Designing a minibinder against a bacterial DUF2853 protein

A proline, just after a glycine at the start of a helix, is the landmark of this site on a bacterial DUF2853 domain-containing protein. Nearby lie the target's N-terminus and a stretch of polar and charged side chains. All structures and binding effects described here are computed, and none has been measured.

The target sequence is MSKFDEKVAAYKANMEKLGIAYDADKLVICTKACGPSIYNKDGETVSGSDQTELDRVKNNYLIKKLGLTESDDLDGIINHAIETMGKSNRNKYRAIFYYICSEKVGKFPA

The starting binder, 65 residues long, is NIIEIIIEIIEIIINIILFIFYLYERRNRERGRRGAFDDESDPIYWRLWEIFLILDEIKHELEQQ

The predicted pose of the binder on its target:
Amino acid sequence: MSKFDEKVAAYKANMEKLGIAYDADKLVICTKACGPSIYNKDGETVSGSDQTELDRVKNNYLIKKLGLTESDDLDGIINHAIETMGKSNRNKYRAIFYYICSEKVGKFPA
Amino acid sequence: NIIEIIIEIIEIIINIILFIFYLYERRNRERGRRGAFDDESDPIYWRLWEIFLILDEIKHELEQQ
Repeated sequence: MSKFDEKVAAYKANMEKLGIAYDADKLVICTKACGPSIYNKDGETVSGSDQTELDRVKNNYLIKKLGLTESDDLDGIINHAIETMGKSNRNKYRAIFYYICSEKVGKFPA
Repeated sequence: NIIEIIIEIIEIIINIILFIFYLYERRNRERGRRGAFDDESDPIYWRLWEIFLILDEIKHELEQQ
């Protein structure tokens, strides 16, 4: 498997472990949207208790890549992803976090 | 053979691109940034990501031959 495919496979396994149904092609889109940070331990995860990281997800993914605005319930989307992955989950992978946000609003990056 | 040489060349290019990503990450950490750098403003960063994805896939396809 390619290096990218290995990451997608690991994220598929994690979504299955969490009991979250997913579309494989949409997960690939979200993994690509994360960029090369998926190969960095700090960059491939999102801390659910770090508001600075959550604000970056809001600005960099929800607004910039999905085209949402302040009129959307951005905080509600973020909180939905945290609750879906589990508040105590220490391995909230960014690609999966993005996927859950995208499914909530029905929008994926191009 | 030629296919093996191409695979080796692609591997070298991939490793150079990965090292360049490390330099972007190091620069951002030196500026006090943490976590993902999906807000990197340098368009070269994102073009290198596109190139990486293409080469990674091509290398895999050649390895299947």

The binder has two helices joined by a loop. Its F21, Y45 and W49 gather around that proline, the target's P36. Its second helix runs on to the target's M1 through F4, while its loop reaches the target's R56, N60 and R94. Each mutant is built on the best design so far, the incumbent, and compared with it. Mutations come in pairs, so their individual effects must be inferred.

We begin with F37->E/W49->F. The binder's F37, in the loop, only grazes the target's S37. W49, in the second helix, rests against the target's F4, G35, P36, I38 and Y39 and hydrogen-bonds to the K32 backbone. The pair is predicted to improve binding and becomes the incumbent. E37 hydrogen-bonds to the target's N59, and F49 settles on K32, G35 and P36. The pose shifts, bringing the binder's L18 onto the target's Y39 and its W46 onto K65, although its E25 and D56 lose hydrogen bonds to N40 and S2. A smaller ring may let the helix seat better, or the loop may benefit from a polar residue.

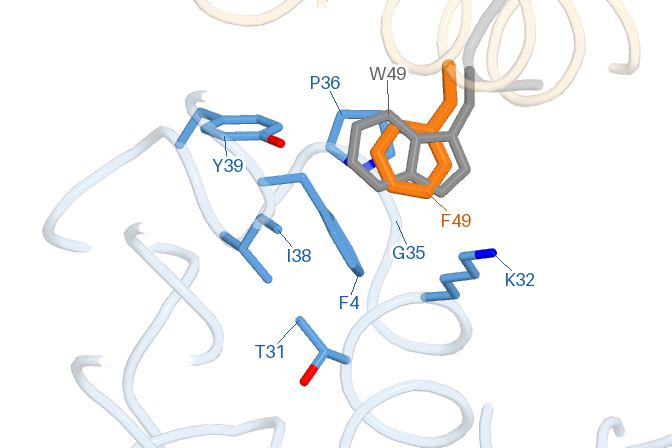
W49->F near the target's F4, K32, G35, P36 and Y39, with the old side chain gray, the new one orange and target residues blue. The close-ups each come from a single predicted structure, whose polar contacts are dashed; the description keeps to bonds found in a majority of the models.

In D39->E/W46->F, the binder's loop residue D39 starts without a stable partner, while W46, in the second helix, lies against the target's G35 and K65. Computed binding goes down sharply. The pose moves and E39 forms a salt bridge with K65, but F46 has no lasting contact. Glycine leaves its backbone exposed to a broad, flat ring, and phenylalanine may be too small to cover it while also reaching the lysine.

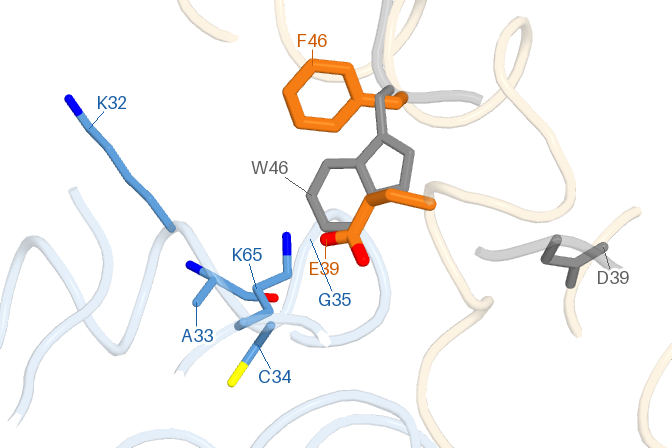
W46->F and D39->E, with the target's K32 through G35 and K65.

E40->D/H60->D changes a loop glutamate that touches the target's N60 and a second-helix histidine that lies on M1 and S2. The result is predicted to be neutral, so the incumbent stays. D40 moves to the target's K64, and the binder's D38 gains a salt bridge with R56. D60 keeps the histidine's partners and hydrogen-bonds to the M1 backbone, but sits near the target's D5. Repulsion between the two acids may offset the gains.

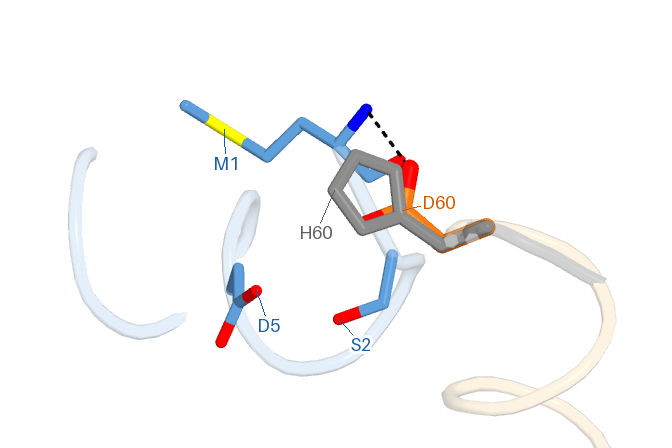
H60->D beside the target's M1, S2 and D5.

G35->I/E50->P alters a loop glycine and a second-helix glutamate, neither in steady contact with the target. The calculation disfavors it. I35 reaches the target's S37 and R94 and P50 touches nothing, while the binder's W46 loses K65 and its E40 loses N60. Backbone effects are plausible: isoleucine restricts a loop more than glycine does, and proline within a helix removes a backbone hydrogen bond.

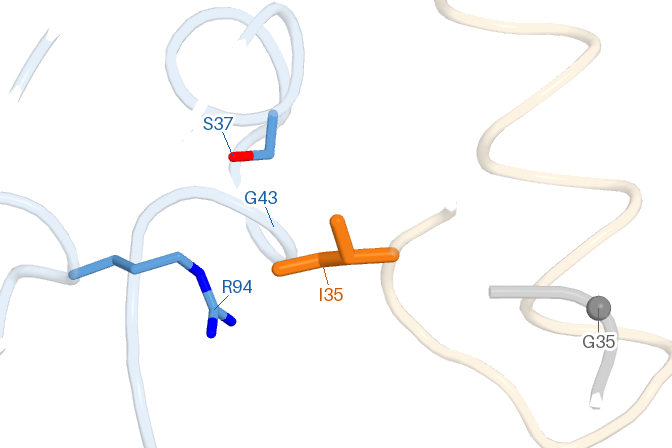
G35->I with the target's S37, G43 and R94, the old binder overlaid on the new pose.

With E11->L/E37->M, two glutamates become hydrophobic. E11, in the first helix, has no regular target partner, and E37 hydrogen-bonds to the target's N59. This is predicted to be highly damaging. Neither new side chain finds a steady contact, and the salt bridge from the binder's R29 to the target's D42 disappears. Methionine is a poor substitute for a carboxylate as a hydrogen-bond acceptor, which may explain part of the loss.

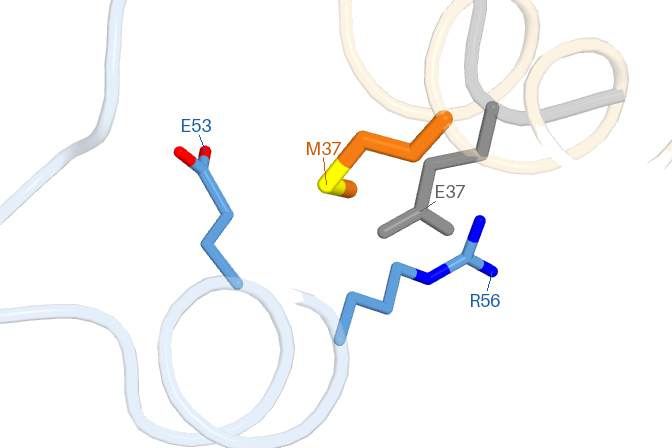
E37->M with the target's E53 and R56, the old binder overlaid on the new pose.

E25->D/D56->E shortens one acid and lengthens another. E25, in the first helix, touches the target's N40. D56, in the second, lies against S2 and K3 and hydrogen-bonds to the backbone of K3 and F4. The pair is predicted to impair binding. Both new residues keep those contacts, but the binder's H60 leaves M1 and S2, and its R29 loses the bridge to D42. Aspartate is well suited to capping the free backbone NH groups at the start of a helix, and the longer glutamate may manage this only by displacing its surroundings.

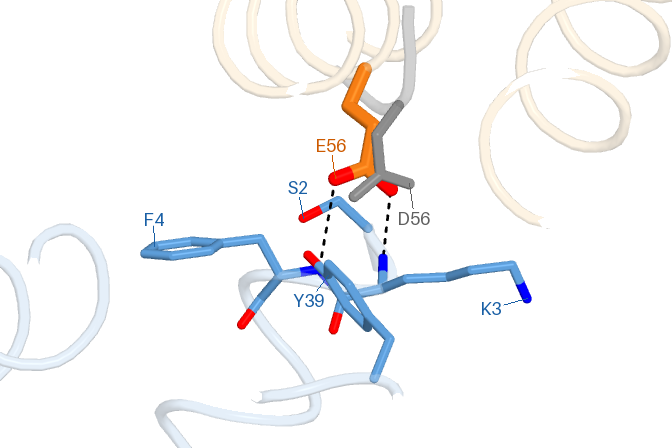
D56->E at the target's S2, K3 and F4, with Y39 also drawn.

Next is E40->H/W46->Y, replacing the glutamate against the target's N60 and the tryptophan across G35 and K65. The calculation strongly disfavors it. H40 rests on the target's K64, and Y46 merely brushes K65. Tyrosine, like phenylalanine, seems unable to replace the larger indole, though removing an acid near two lysines could also contribute.

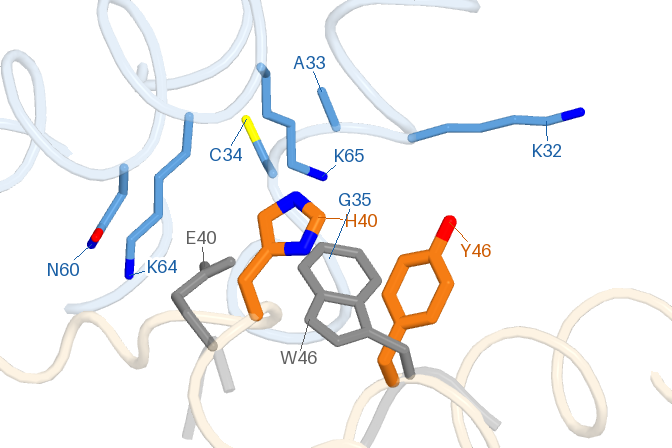
W46->Y and E40->H, with the target's G35, N60, K64 and K65.

L18->I/F49->D changes a first-helix leucine lying on the target's K3 and Y39, along with the ring that covers K32, G35 and P36. It is predicted to be severely deleterious. I18 keeps only K3, and D49 keeps only G35 and P36. New polar contacts from the binder's loop do not compensate. A carboxylate pressed against glycine and proline probably gives up water and gets little in return.

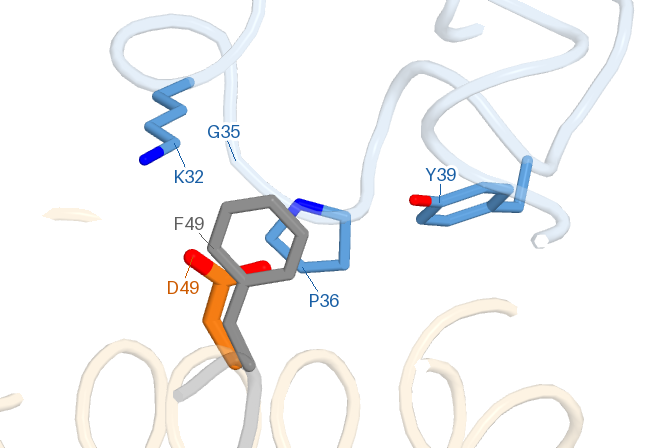
F49->D against the target's K32, G35, P36 and Y39.

R29->D/D56->S targets the first-helix arginine that pairs with the target's D42 and the aspartate that caps the K3 and F4 backbone. Computed binding falls steeply. D29 has no stable partner, S56 hardly reaches S2, and the binder's H60 also loses S2. The charge reversal would be expected to repel D42, and serine appears too short for the cap. Either could account for the drop.

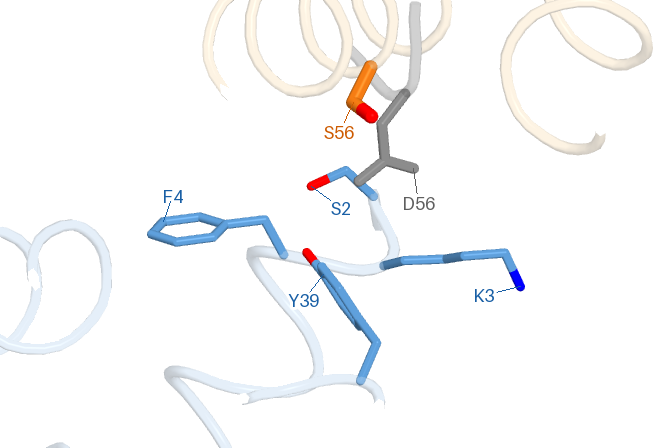
D56->S with the target's S2, K3, F4 and Y39.

E11->Q/F49->I combines a change at the noncontacting E11 with another replacement of the ring on the target's K32, G35 and P36. It is predicted to impair binding greatly. The model cannot place this binder with confidence, so there are no contacts to interpret. If position 49 is responsible, hydrophobicity alone is not enough there, and a flat face may matter.

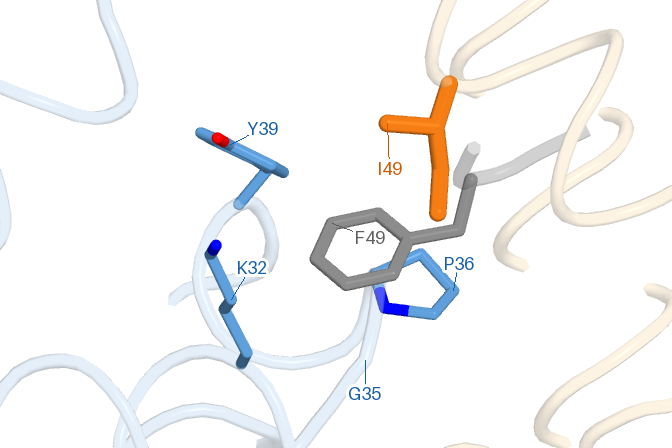
F49->I with the target's K32, G35, P36 and Y39.

In E40->S/F49->Q, neutral polar residues replace the glutamate on the target's N60 and that same phenylalanine. The pair is heavily disfavored by the calculation. S40 hydrogen-bonds to N60, while Q49 touches G35 and P36 and hydrogen-bonds to the K32 backbone, as the original tryptophan did. These bonds apparently cannot make up for the missing ring, the missing charge, or both.

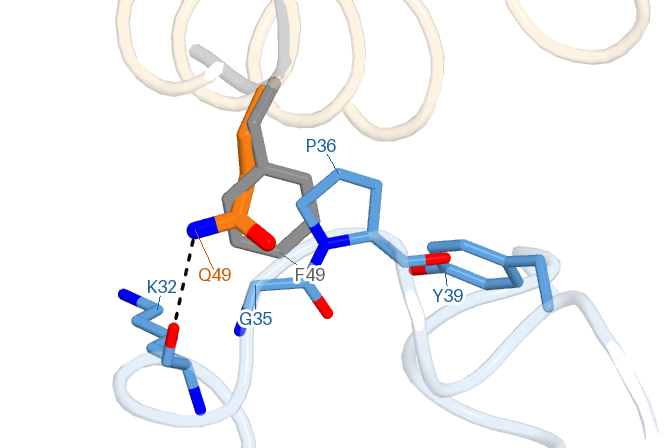
F49->Q beside the target's K32, G35, P36 and Y39.

E25->T/E40->Q removes the acids that touch the target's N40 and N60. Computed binding goes down. T25 only skims N40, whereas Q40 still lies against N60. Position 25 may need glutamate's reach, since both shorter replacements occur in disfavored mutants. Position 40 may benefit from a negative charge near the target's K64 and K65.

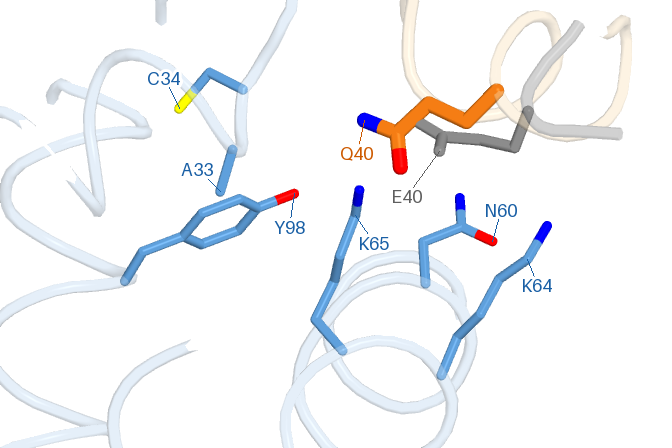
E40->Q with the target's N60, K64, K65 and Y98.

A36->P/H60->D changes a loop alanine that touches the target's R56 and the histidine on M1 and S2. It is predicted to be beneficial and becomes the incumbent. The binder's new P36 nestles against the target's C34 and R94, and its R34 gains hydrogen bonds to T45 and the D42 backbone. D60 again bonds to the M1 backbone, close to D5. Proline may hold the loop in a useful shape. The earlier neutral result with H60->D fits that idea, but that mutant also carried E40->D, so the credit remains shared.

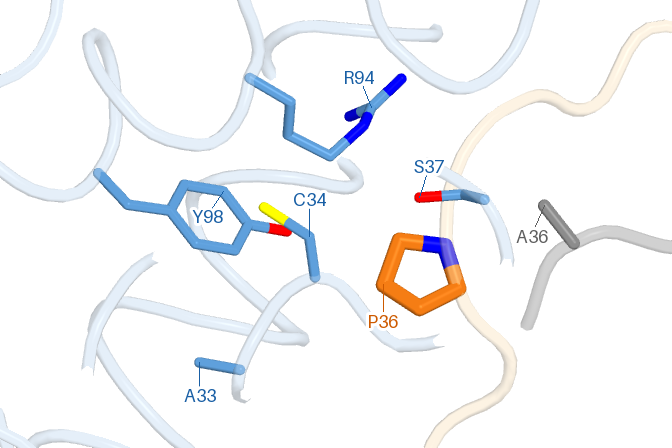
A36->P with the target's C34, S37, R94 and Y98, the old binder overlaid on the new pose.

On this background comes G35->I/W46->F. The binder's G35 now lightly touches the target's S37, G43, R56 and R94, and W46 still spans the target's G35 and K65. The mutant is predicted to be very damaging. I35 meets the target's N40, and F46 touches G35 and P36 but not K65. The binder's P36 comes away from C34 and R94, suggesting a disturbed loop as well as a ring with too little reach.

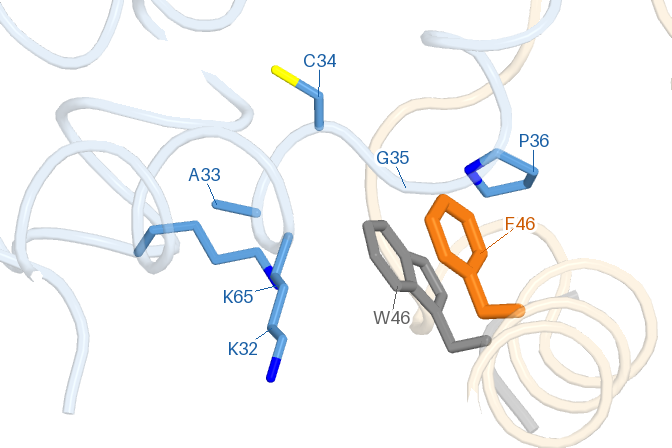
W46->F with the target's C34, G35, P36 and K65.

D39->E/W46->F is then applied to the present incumbent, in which D39 forms a salt bridge with the target's K65 and W46 lies on K65 and G35. Computed binding drops markedly. E39 has no steady partner and F46 keeps only G35, so both let go of the lysine. The binder's R29 and R34 also lose their bonds to D42, and its P36 leaves C34. The result again points to a need for tryptophan, without isolating it.

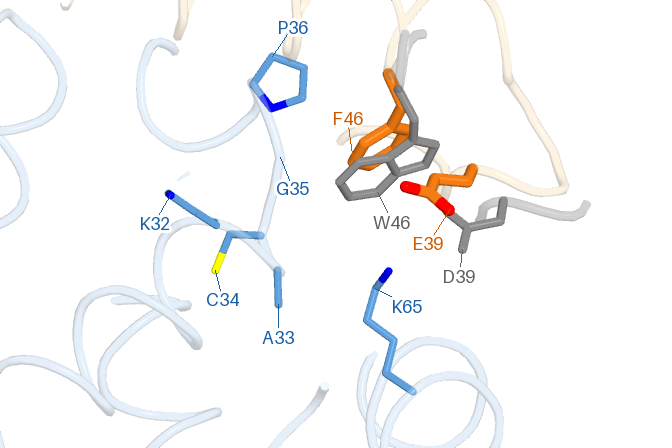
W46->F and D39->E near the target's G35, P36 and K65.

G35->I/P43->R replaces the loop glycine that skims the target's S37, G43, R56 and R94, together with a noncontacting proline early in the second helix. It is predicted to be strongly deleterious. Neither new residue holds a contact, the pose shifts, and the binder's E25 and R29 lose N40 and D42. Contacts at the mutated positions do not explain this, and an altered backbone shape is one possibility.

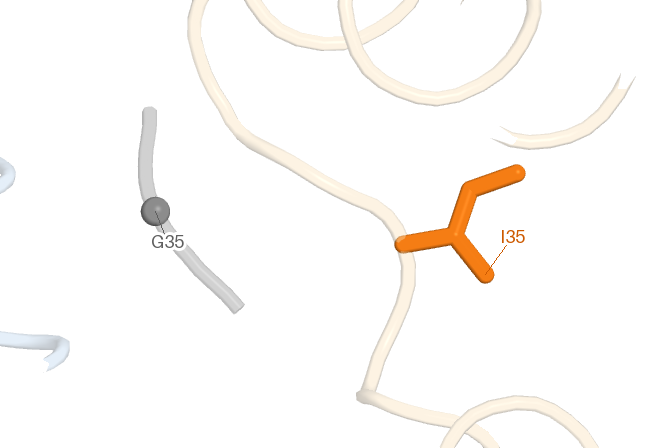
G35->I, with the old binder overlaid on the new pose and no target residue near enough to draw.

The best design overall carries A36->P/F37->E/W49->F/H60->D. It is favored over the start by the calculation, and its interface is modelled with confidence.

Its sequence is NIIEIIIEIIEIIINIILFIFYLYERRNRERGRRGPEDDESDPIYWRLFEIFLILDEIKDELEQQ

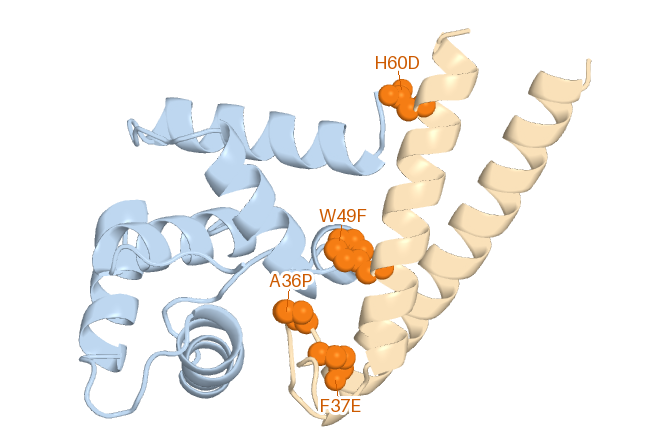
The final complex, with the target pale blue, the binder pale orange and side chains that differ from the start as orange spheres.

The predictions favor an aromatic core over the target's G35 and P36, with phenylalanine at binder position 49 and tryptophan at 46, where the indole also reaches K65. The binder's F21 and Y45 flank the proline, its F52 and L18 cover K3 and Y39, and its L53 meets F4, although of these only L18 was varied. At the target's N-terminus, the predictions favor aspartate at binder position 56 to cap the backbone, and they accept aspartate at 60.

Around that core, they favor arginine at binder position 29 facing the target's D42, glutamate at 25 against N40, and acids at 39 and 40 facing K65 and K64. The binder's loop does best with glycine at 35, proline at 36 and glutamate at 37, although E37 shows no steady contact in the final model. With the caveat that every mutation was tested in a pair, the predictions argue against nonaromatic residues at 49, smaller rings at 46, a longer or shorter side chain at 56, isoleucine at 35, and trading ring packing for an extra polar bond.